# Side-chain substitutions in a minibinder against a MerR family regulator

The starting design was a helical minibinder of 67 residues, modelled against a mostly helical patch of a MerR family transcriptional regulator from Novosphingobium. Every structure and every effect on binding described here came from computation, and none was measured at the bench.

Target sequence, possibly a single domain of the protein: MRDATHQRIAVVLEELALEVEDLGGRLCTDMDVAARHMDVLQAIDLIAQKQRSLARLLEADCPITAIEQIGLDVLRDRMRMFH

Starting binder sequence: SELKRMIEREKLAKVKKFLEKVRGMGPWPRRAGLSVLREKAEEYREAGFEDLADIVDELVEEVARSS

Backbone model:
Amino acid sequence: MRDATHQRIAVVLEELALEVEDLGGRLCTDMDVAARHMDVLQAIDLIAQKQRSLARLLEADCPITAIEQIGLDVLRDRMRMFH
Amino acid sequence: SELKRMIEREKLAKVKKFLEKVRGMGPWPRRAGLSVLREKAEEYREAGFEDLADIVDELVEEVARSS
Repeated sequence: MRDATHQRIAVVLEELALEVEDLGGRLCTDMDVAARHMDVLQAIDLIAQKQRSLARLLEADCPITAIEQIGLDVLRDRMRMFH
Repeated sequence: SELKRMIEREKLAKVKKFLEKVRGMGPWPRRAGLSVLREKAEEYREAGFEDLADIVDELVEEVARSS
């Protein structure tokens, strides 16, 4: 069962993912800059994915099932370590 | 002129190389890279490379549709 606080935190996490992507896009204003920092762009994408995955966990009716559906291996293993 | 065509050829090669890397990225970074190229096309257009700008716009559209 999700309570209202968990749902509100999930919404904020989704908003943070969008804000992180927006900041990354603003820093990527030039082809040469973007080419030099493609590893940073990929890191920003992974951060946003983590935030969205955590939001899904907070919304889930069954946390154990939701943890197993996390696509990022490291995050999934970390969440498995908690009961 | 021939010099202008040589410059356009070099710029297009850089764009194609960048686009190939963008094609291999996840959905958000790919969209960000395509947006960068759209702005670069406008930069080329203002610099007098209108044909190059049109080619870049077409390449961006092609990759966006293939996603």

The binder met the target with its first two helices and the loop between them. From helix 1, F18 lay against target M31, A34, A35 and M38, and K21 also reached target M38. The loop residue M25 covered target M38 and L41.

Early in binder helix 2, W28 spread across target E21, G24, L41, I44 and D45 and made a hydrogen bond to the backbone of target E21. Its neighbor P29 rested on target D45. Farther along, binder V36 met target C28, D30 and M31, and binder L37 touched that same methionine. All substitutions below were made in the binder, and each mutant was compared with the incumbent, the best design up to that point.

## K21L

K21L was predicted to impair binding. The lysine in helix 1 had leaned on target M38, and leucine might seem a natural partner for a methionine, yet the mutant could not be placed on the target with confidence. The contacts did not explain why.

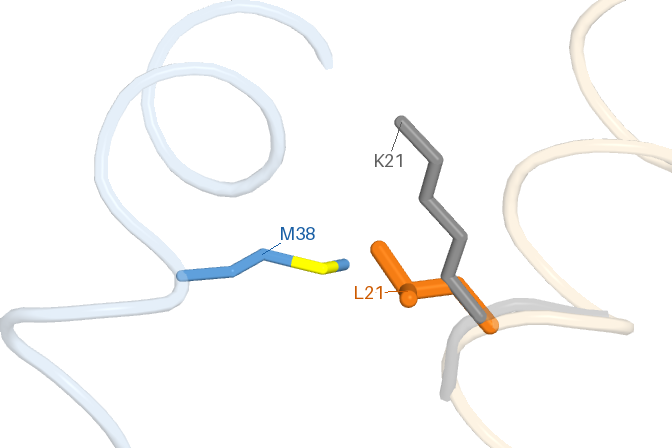
K21L beside target M38, with the mutant laid onto the earlier design's pose, the old side chain in gray, the new one in orange and the target residue in blue. Throughout, dashed lines are the polar contacts of just the one model drawn; some don't hold up in repeat predictions, and the text doesn't count them.

## E39R

With E39R, computed binding went up, and the mutant became the incumbent. The glutamate in helix 2 had only grazed target T29, whereas arginine formed a hydrogen bond to the backbone of target C28. Binder V15 also gained contact with target M31. Arginine's reach and its hydrogen bond donors probably suited this target loop, since a backbone carbonyl can accept a bond that a charged glutamate cannot give.

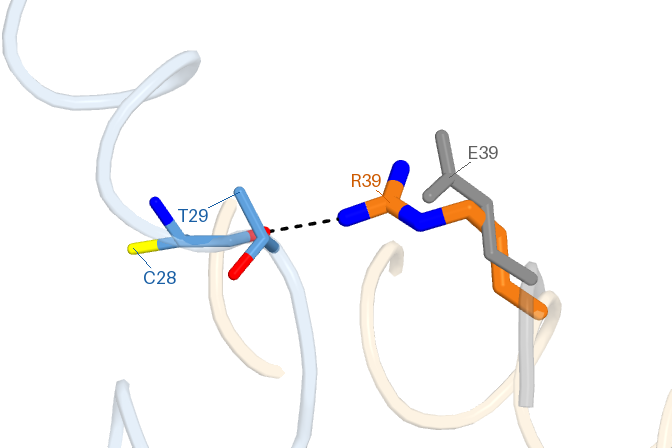
E39R with target C28 and T29.

## W28R

W28R ranked far lower than the incumbent. Tryptophan had spanned target E21, G24, L41, I44 and D45, and with arginine no reliable binding arrangement emerged. Although the target's acidic residues might look inviting for a positive charge, this patch seemed to depend on a broad, largely nonpolar ring.

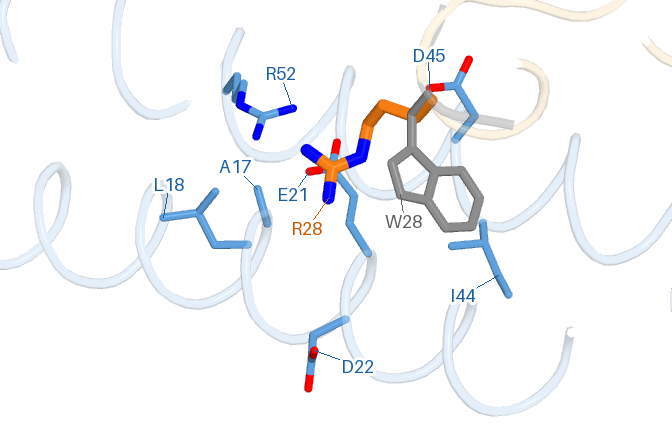
W28R laid onto the earlier design's pose, among target residues including E21, D22, I44, D45 and R52.

## K21E

K21E was expected to help, and it joined E39R in the incumbent. Glutamate lay against target M38 just as lysine had, so the contacts offered no clear reason for the gain. Given the leucine result, charge or polarity may have mattered more here than additional nonpolar surface.

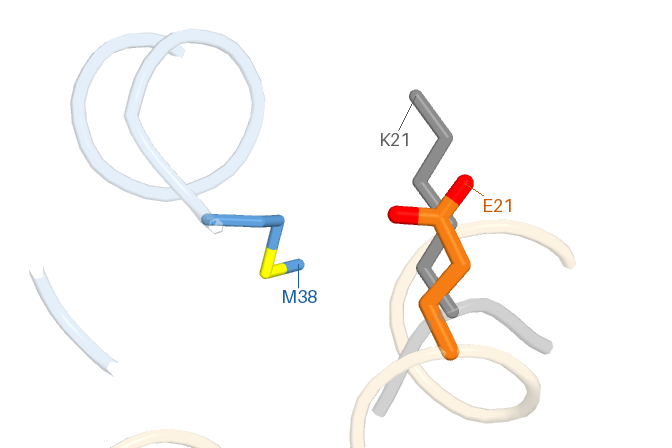
K21E next to target M38.

## F18L + M25Q + K40R

Computed binding fell sharply for F18L + M25Q + K40R. In the incumbent, F18 had covered target M31, A34, A35 and M38, binder M25 had met target M38, L41 and Q42, and binder K40 had touched target M31. The mutant had no dependable placement. It lost an aromatic ring, gained a polar loop residue and exchanged one positive side chain for another, so this result alone could not assign the blame.

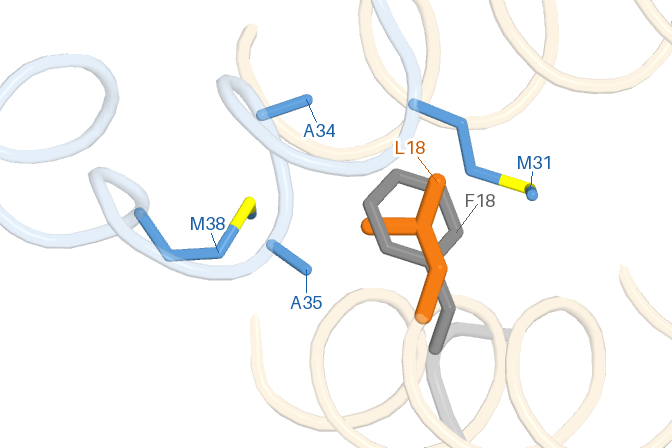
F18L, from the triple mutant, with target M31, A34, A35 and M38.

## M25A

M25A was predicted to impair binding severely. The loop methionine had stretched over target M38, L41 and Q42, and cutting it back to a methyl group left the binder's position uncertain. In this incumbent, the methionine apparently supplied nonpolar coverage that no neighbor could replace.

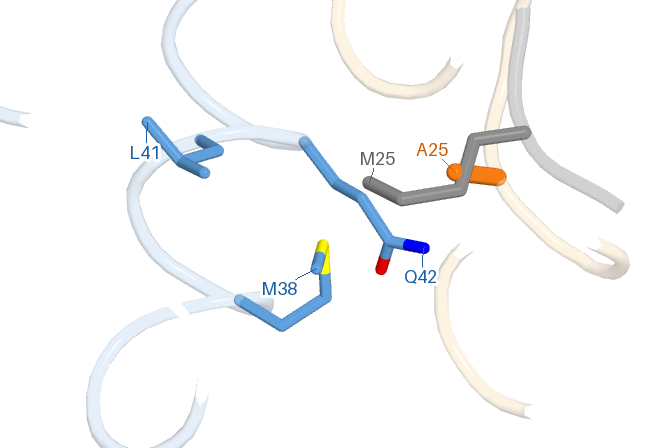
M25A with target M38, L41 and Q42.

## F18L

On its own, F18L also ranked far lower. Without the phenylalanine over target M31, A34, A35 and M38, no convincing complex was found. Small alanines flanked by methionines plausibly form a shallow seat that a flat ring fills better than a branched leucine. This substitution alone was enough to cause a large drop, though that did not clear the others in the earlier triple mutant.

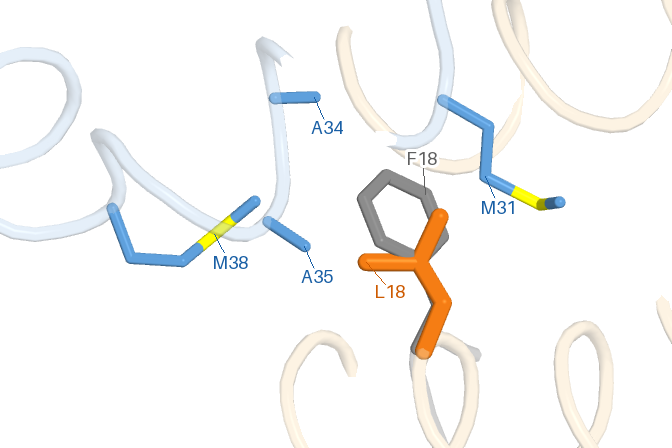
F18L facing target M31, A34, A35 and M38.

## K40L

K40L was expected to hurt binding. Leucine kept the lysine's contact with target M31 from helix 2. Elsewhere, binder V36 lost contact with target T29, while binder R39 regained a hydrogen bond to the target C28 backbone that had lapsed in the incumbent. These mixed changes did not readily account for the decline.

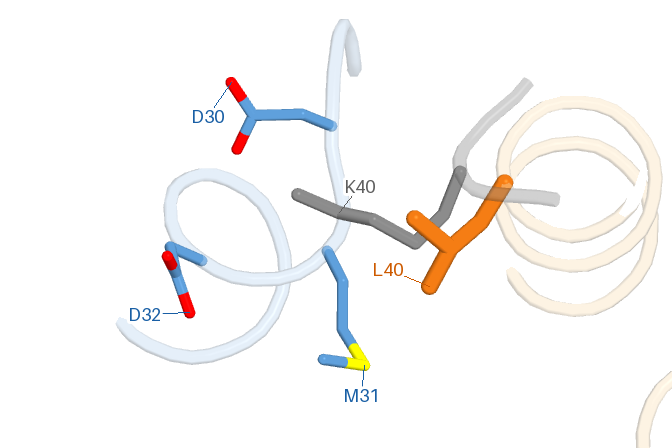
K40L near target D30, M31 and D32.

## M25L

Computed binding went down with M25L, though less steeply than with alanine. Leucine preserved the contacts with target M38 and Q42 but missed target L41. The longer, unbranched methionine probably reached a spot that leucine could not, which suggested that covering target L41 was part of this residue's value.

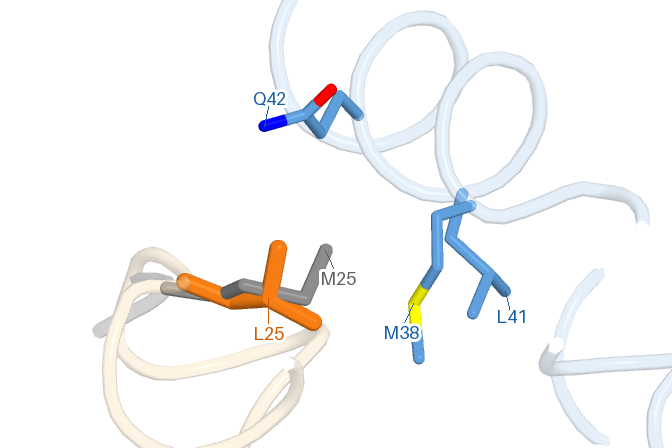
M25L alongside target M38, L41 and Q42.

## V36L

V36L ranked far below the incumbent. Both side chains touched target C28, T29, D30 and M31, so no lost partner explained the result. One possibility is that helix 2 sat too close to this target loop to accept a longer side chain comfortably.

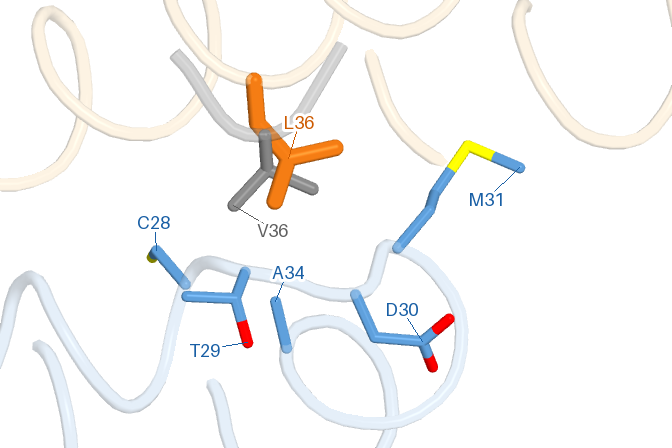
V36L with target C28, T29, D30, M31 and A34.

## P29R

A large loss of binding was predicted for P29R. Proline had rested against target D45, and arginine could in principle have formed a salt bridge there, but the mutant found no well-defined position. The nearby target M38 and L41 are nonpolar, and they may have been poor surroundings for a long, charged side chain.

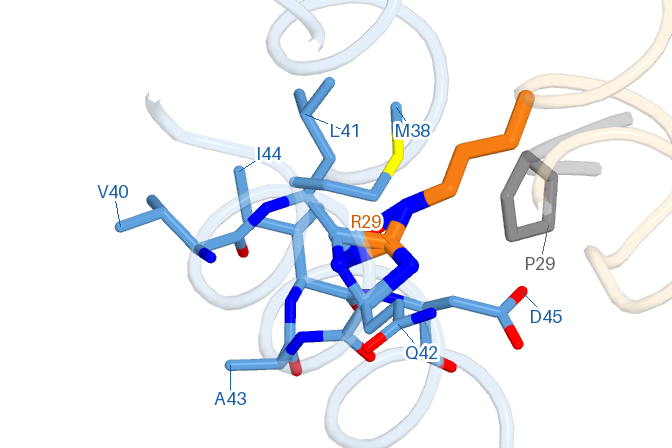
P29R among target residues including M38, L41, Q42, I44 and D45.

## G24N + P29L + K40Q

G24N + P29L + K40Q was predicted to improve binding, and all three substitutions were carried forward. Where proline had met only target D45, binder L29 reached target M38, L41, Q42 and D45, and its backbone made a hydrogen bond to that aspartate. Binder position 24 had no consistent target contact before or after, and Q40 only brushed target M31, against which the lysine had rested.

Meanwhile, binder M25 gave up target L41, and binder V36 lost target T29. The leucine's wider coverage was a plausible source of the gain, but no mutant separated its effect from those of the other two substitutions.

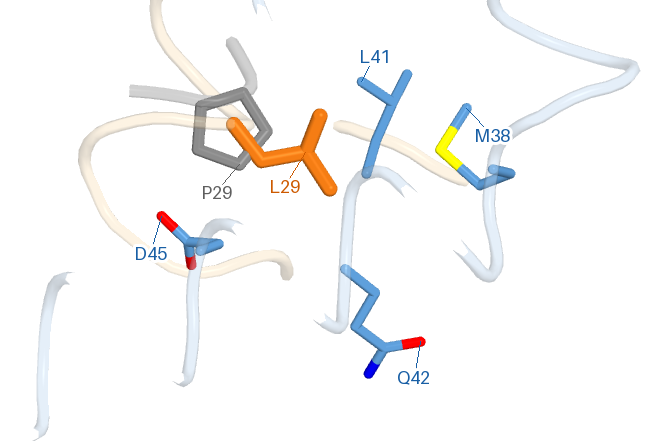
P29L, from the triple mutant, with target M38, L41, Q42 and D45.

## K14L

K14L sent computed binding down steeply. In the incumbent, this helix 1 lysine lay along target M31 and formed a salt bridge with target D32. The leucine mutant could not be positioned reliably. Lysine offers both a hydrocarbon stem and a charged tip, and leucine could imitate only the stem, so the missing charge pair was a likely cause.

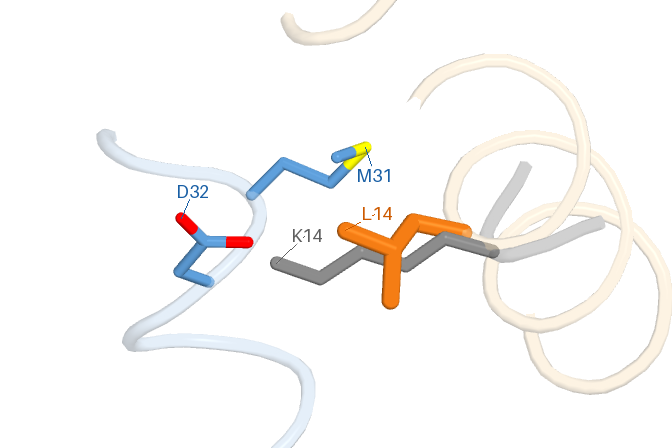
K14L beside target M31 and D32.

## L37W

L37W was expected to hurt badly. The leucine in helix 2 had touched target M31, and with tryptophan the modelled complex became uncertain. Binder K14, F18 and V36 already gathered around the same methionine, so there was probably little room for so large a ring.

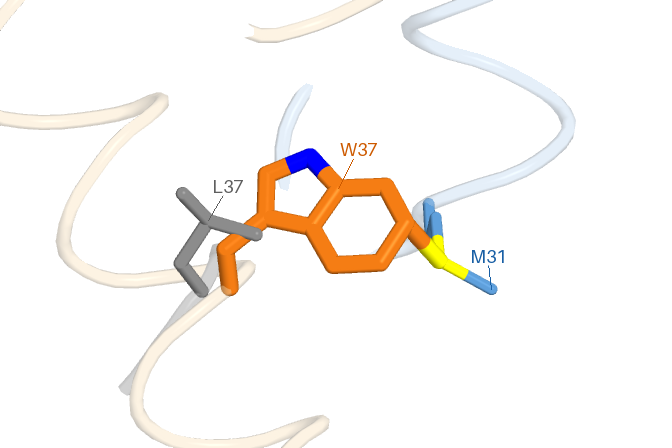
L37W next to target M31.

## M25A on the updated incumbent

This time M25A ranked higher, and it was kept. The methionine now touched only target Q42, and the alanine made no lasting target contact. Elsewhere, binder E21 gained a hydrogen bond to target Q42, and binder P27 came to rest against target Q49.

The same substitution had earlier caused a large predicted loss. The likely difference was that binder L29 now covered target M38 and L41, making the methionine dispensable. Removing it may then have opened the way for binder E21 to reach the glutamine.

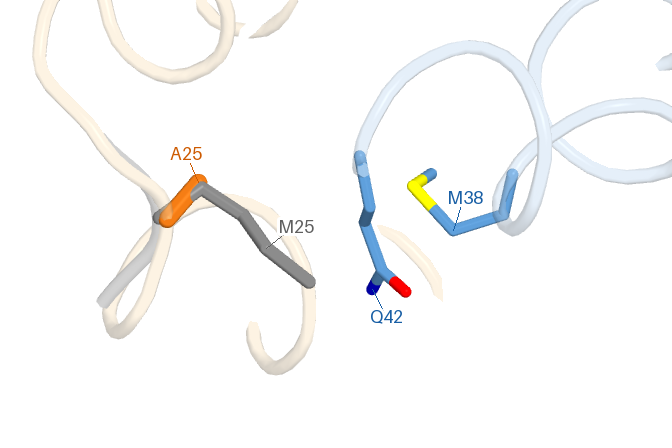
M25A with target M38 and Q42.

## L29N

L29N was predicted to impair binding greatly. Leucine had covered target M38, L41, Q42 and D45, with a backbone hydrogen bond to the last of these, and asparagine yielded no trustworthy arrangement. Since the two side chains are similar in size, the result pointed to a need for nonpolar character, in keeping with the earlier arginine mutant.

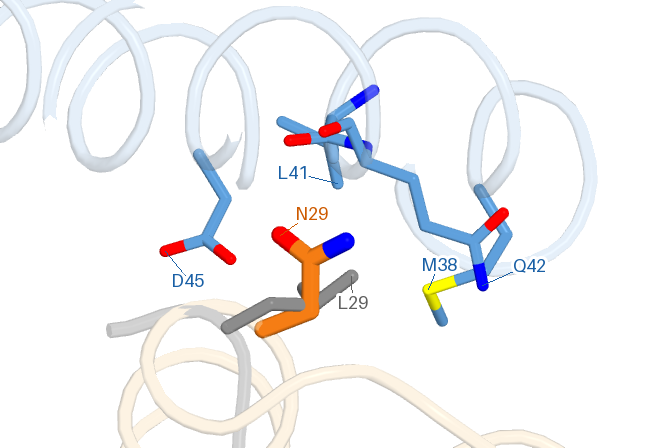
L29N facing target M38, L41, Q42 and D45.

## E21Y

E21Y left computed binding about the same, so the incumbent kept its glutamate. Tyrosine maintained contact with target M38 but lost the hydrogen bond to target Q42, while the backbone of binder G26 gained one to target D45. These changes may have roughly cancelled. A negative charge at binder position 21 did not appear essential in this setting.

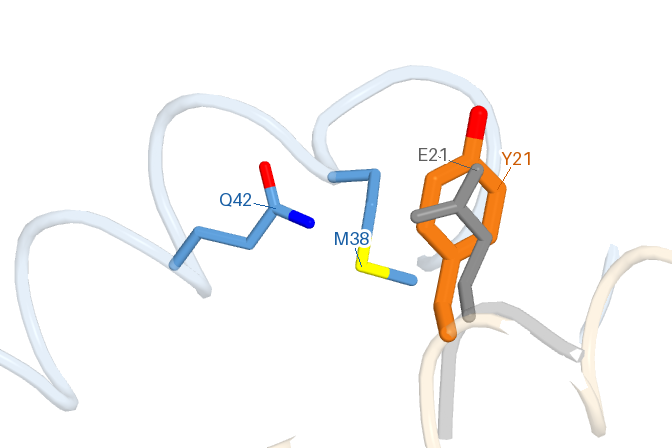
E21Y beside target M38 and Q42.

## D54R

D54R ranked about level with the incumbent and was not adopted. The position lay in helix 3, and neither aspartate nor arginine made sustained contact with the target. Reversing a charge away from the interface presumably gave the target little to respond to.

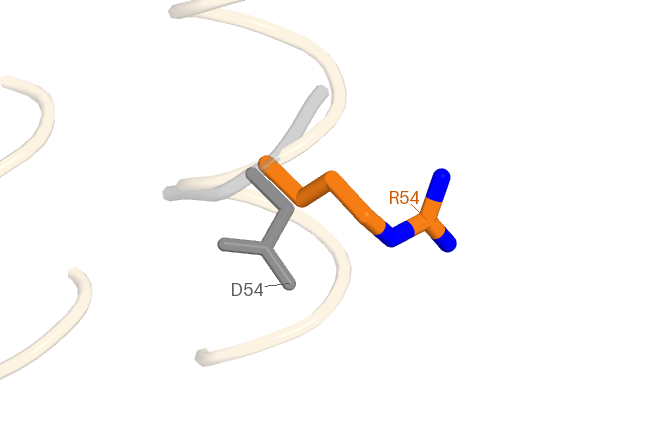
D54R, with no target residue close enough to be drawn.

## L29F

Computed binding went down for L29F. Phenylalanine still touched target M38, L41 and D45, but it lost target Q42 and the backbone hydrogen bond that leucine had made to target D45. The backbone of binder G26 bonded to that aspartate instead. The larger ring probably shifted the local fit, although it was tolerated better than asparagine.

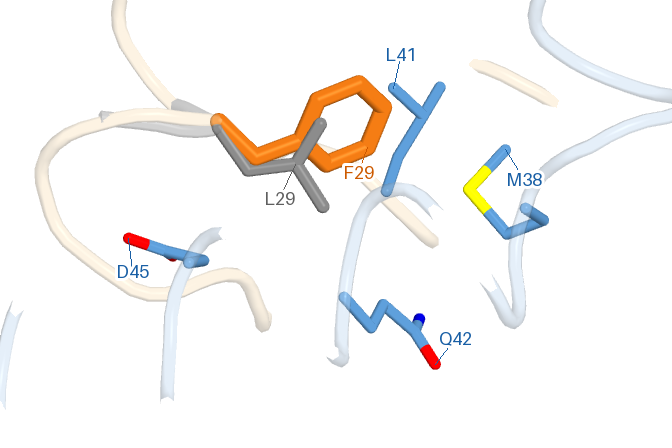
L29F with target M38, L41, Q42 and D45.

## The final design: K21E + G24N + M25A + P29L + E39R + K40Q

The best design overall was the incumbent established by the second M25A mutant. It ranked far higher than the starting design, and its interface was predicted with confidence.

Final binder sequence: SELKRMIEREKLAKVKKFLEEVRNAGPWLRRAGLSVLRRQAEEYREAGFEDLADIVDELVEEVARSS

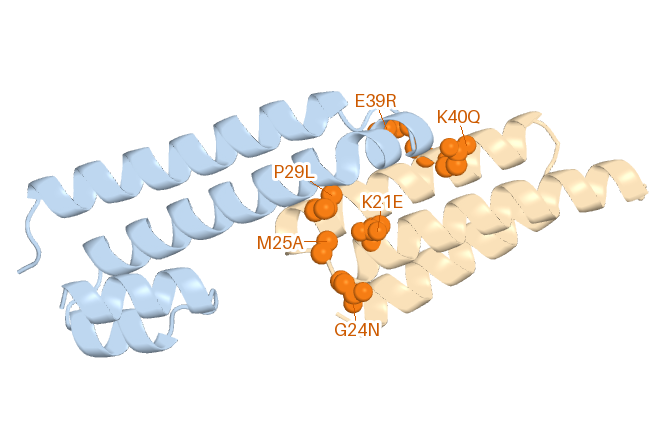
The whole final complex, with the target in pale blue, the binder in pale orange and the side chains that differ from the start as orange spheres.

## What this target wants from a binder

The predictions favored close nonpolar coverage of the target surface running from M31 through M38 to L41 and I44. Binder F18 carried one end, over target M31, A34, A35 and M38, and binder W28 carried the other, over target E21, G24, L41, I44 and D45. Both positions appeared to need their aromatic rings. At binder position 29, a medium-sized nonpolar side chain was preferred, with leucine ranking above phenylalanine and far above asparagine. Binder V15, V36 and L37 completed the cluster around target M31.

Around that core, the favored design made specific polar contacts. Binder R39 bonded to the backbone of target C28, binder E21 to target Q42, and the backbones of binder W28 and L29 to target D45. Tyrosine served about as well as glutamate at binder position 21. The predictions also favored keeping binder K14, although its salt bridge to target D32 was not among the final design's contacts.

The changes to avoid, by these predictions, were extra bulk at binder positions 36 and 37, arginine at 28 or 29, a polar side chain at 29, and leucine in place of F18 or of the lysines at 14, 21 and 40. Binder position 25 depended on its surroundings. Methionine was preferred while it covered target M38 and L41, and alanine was favored only once another side chain covered that patch.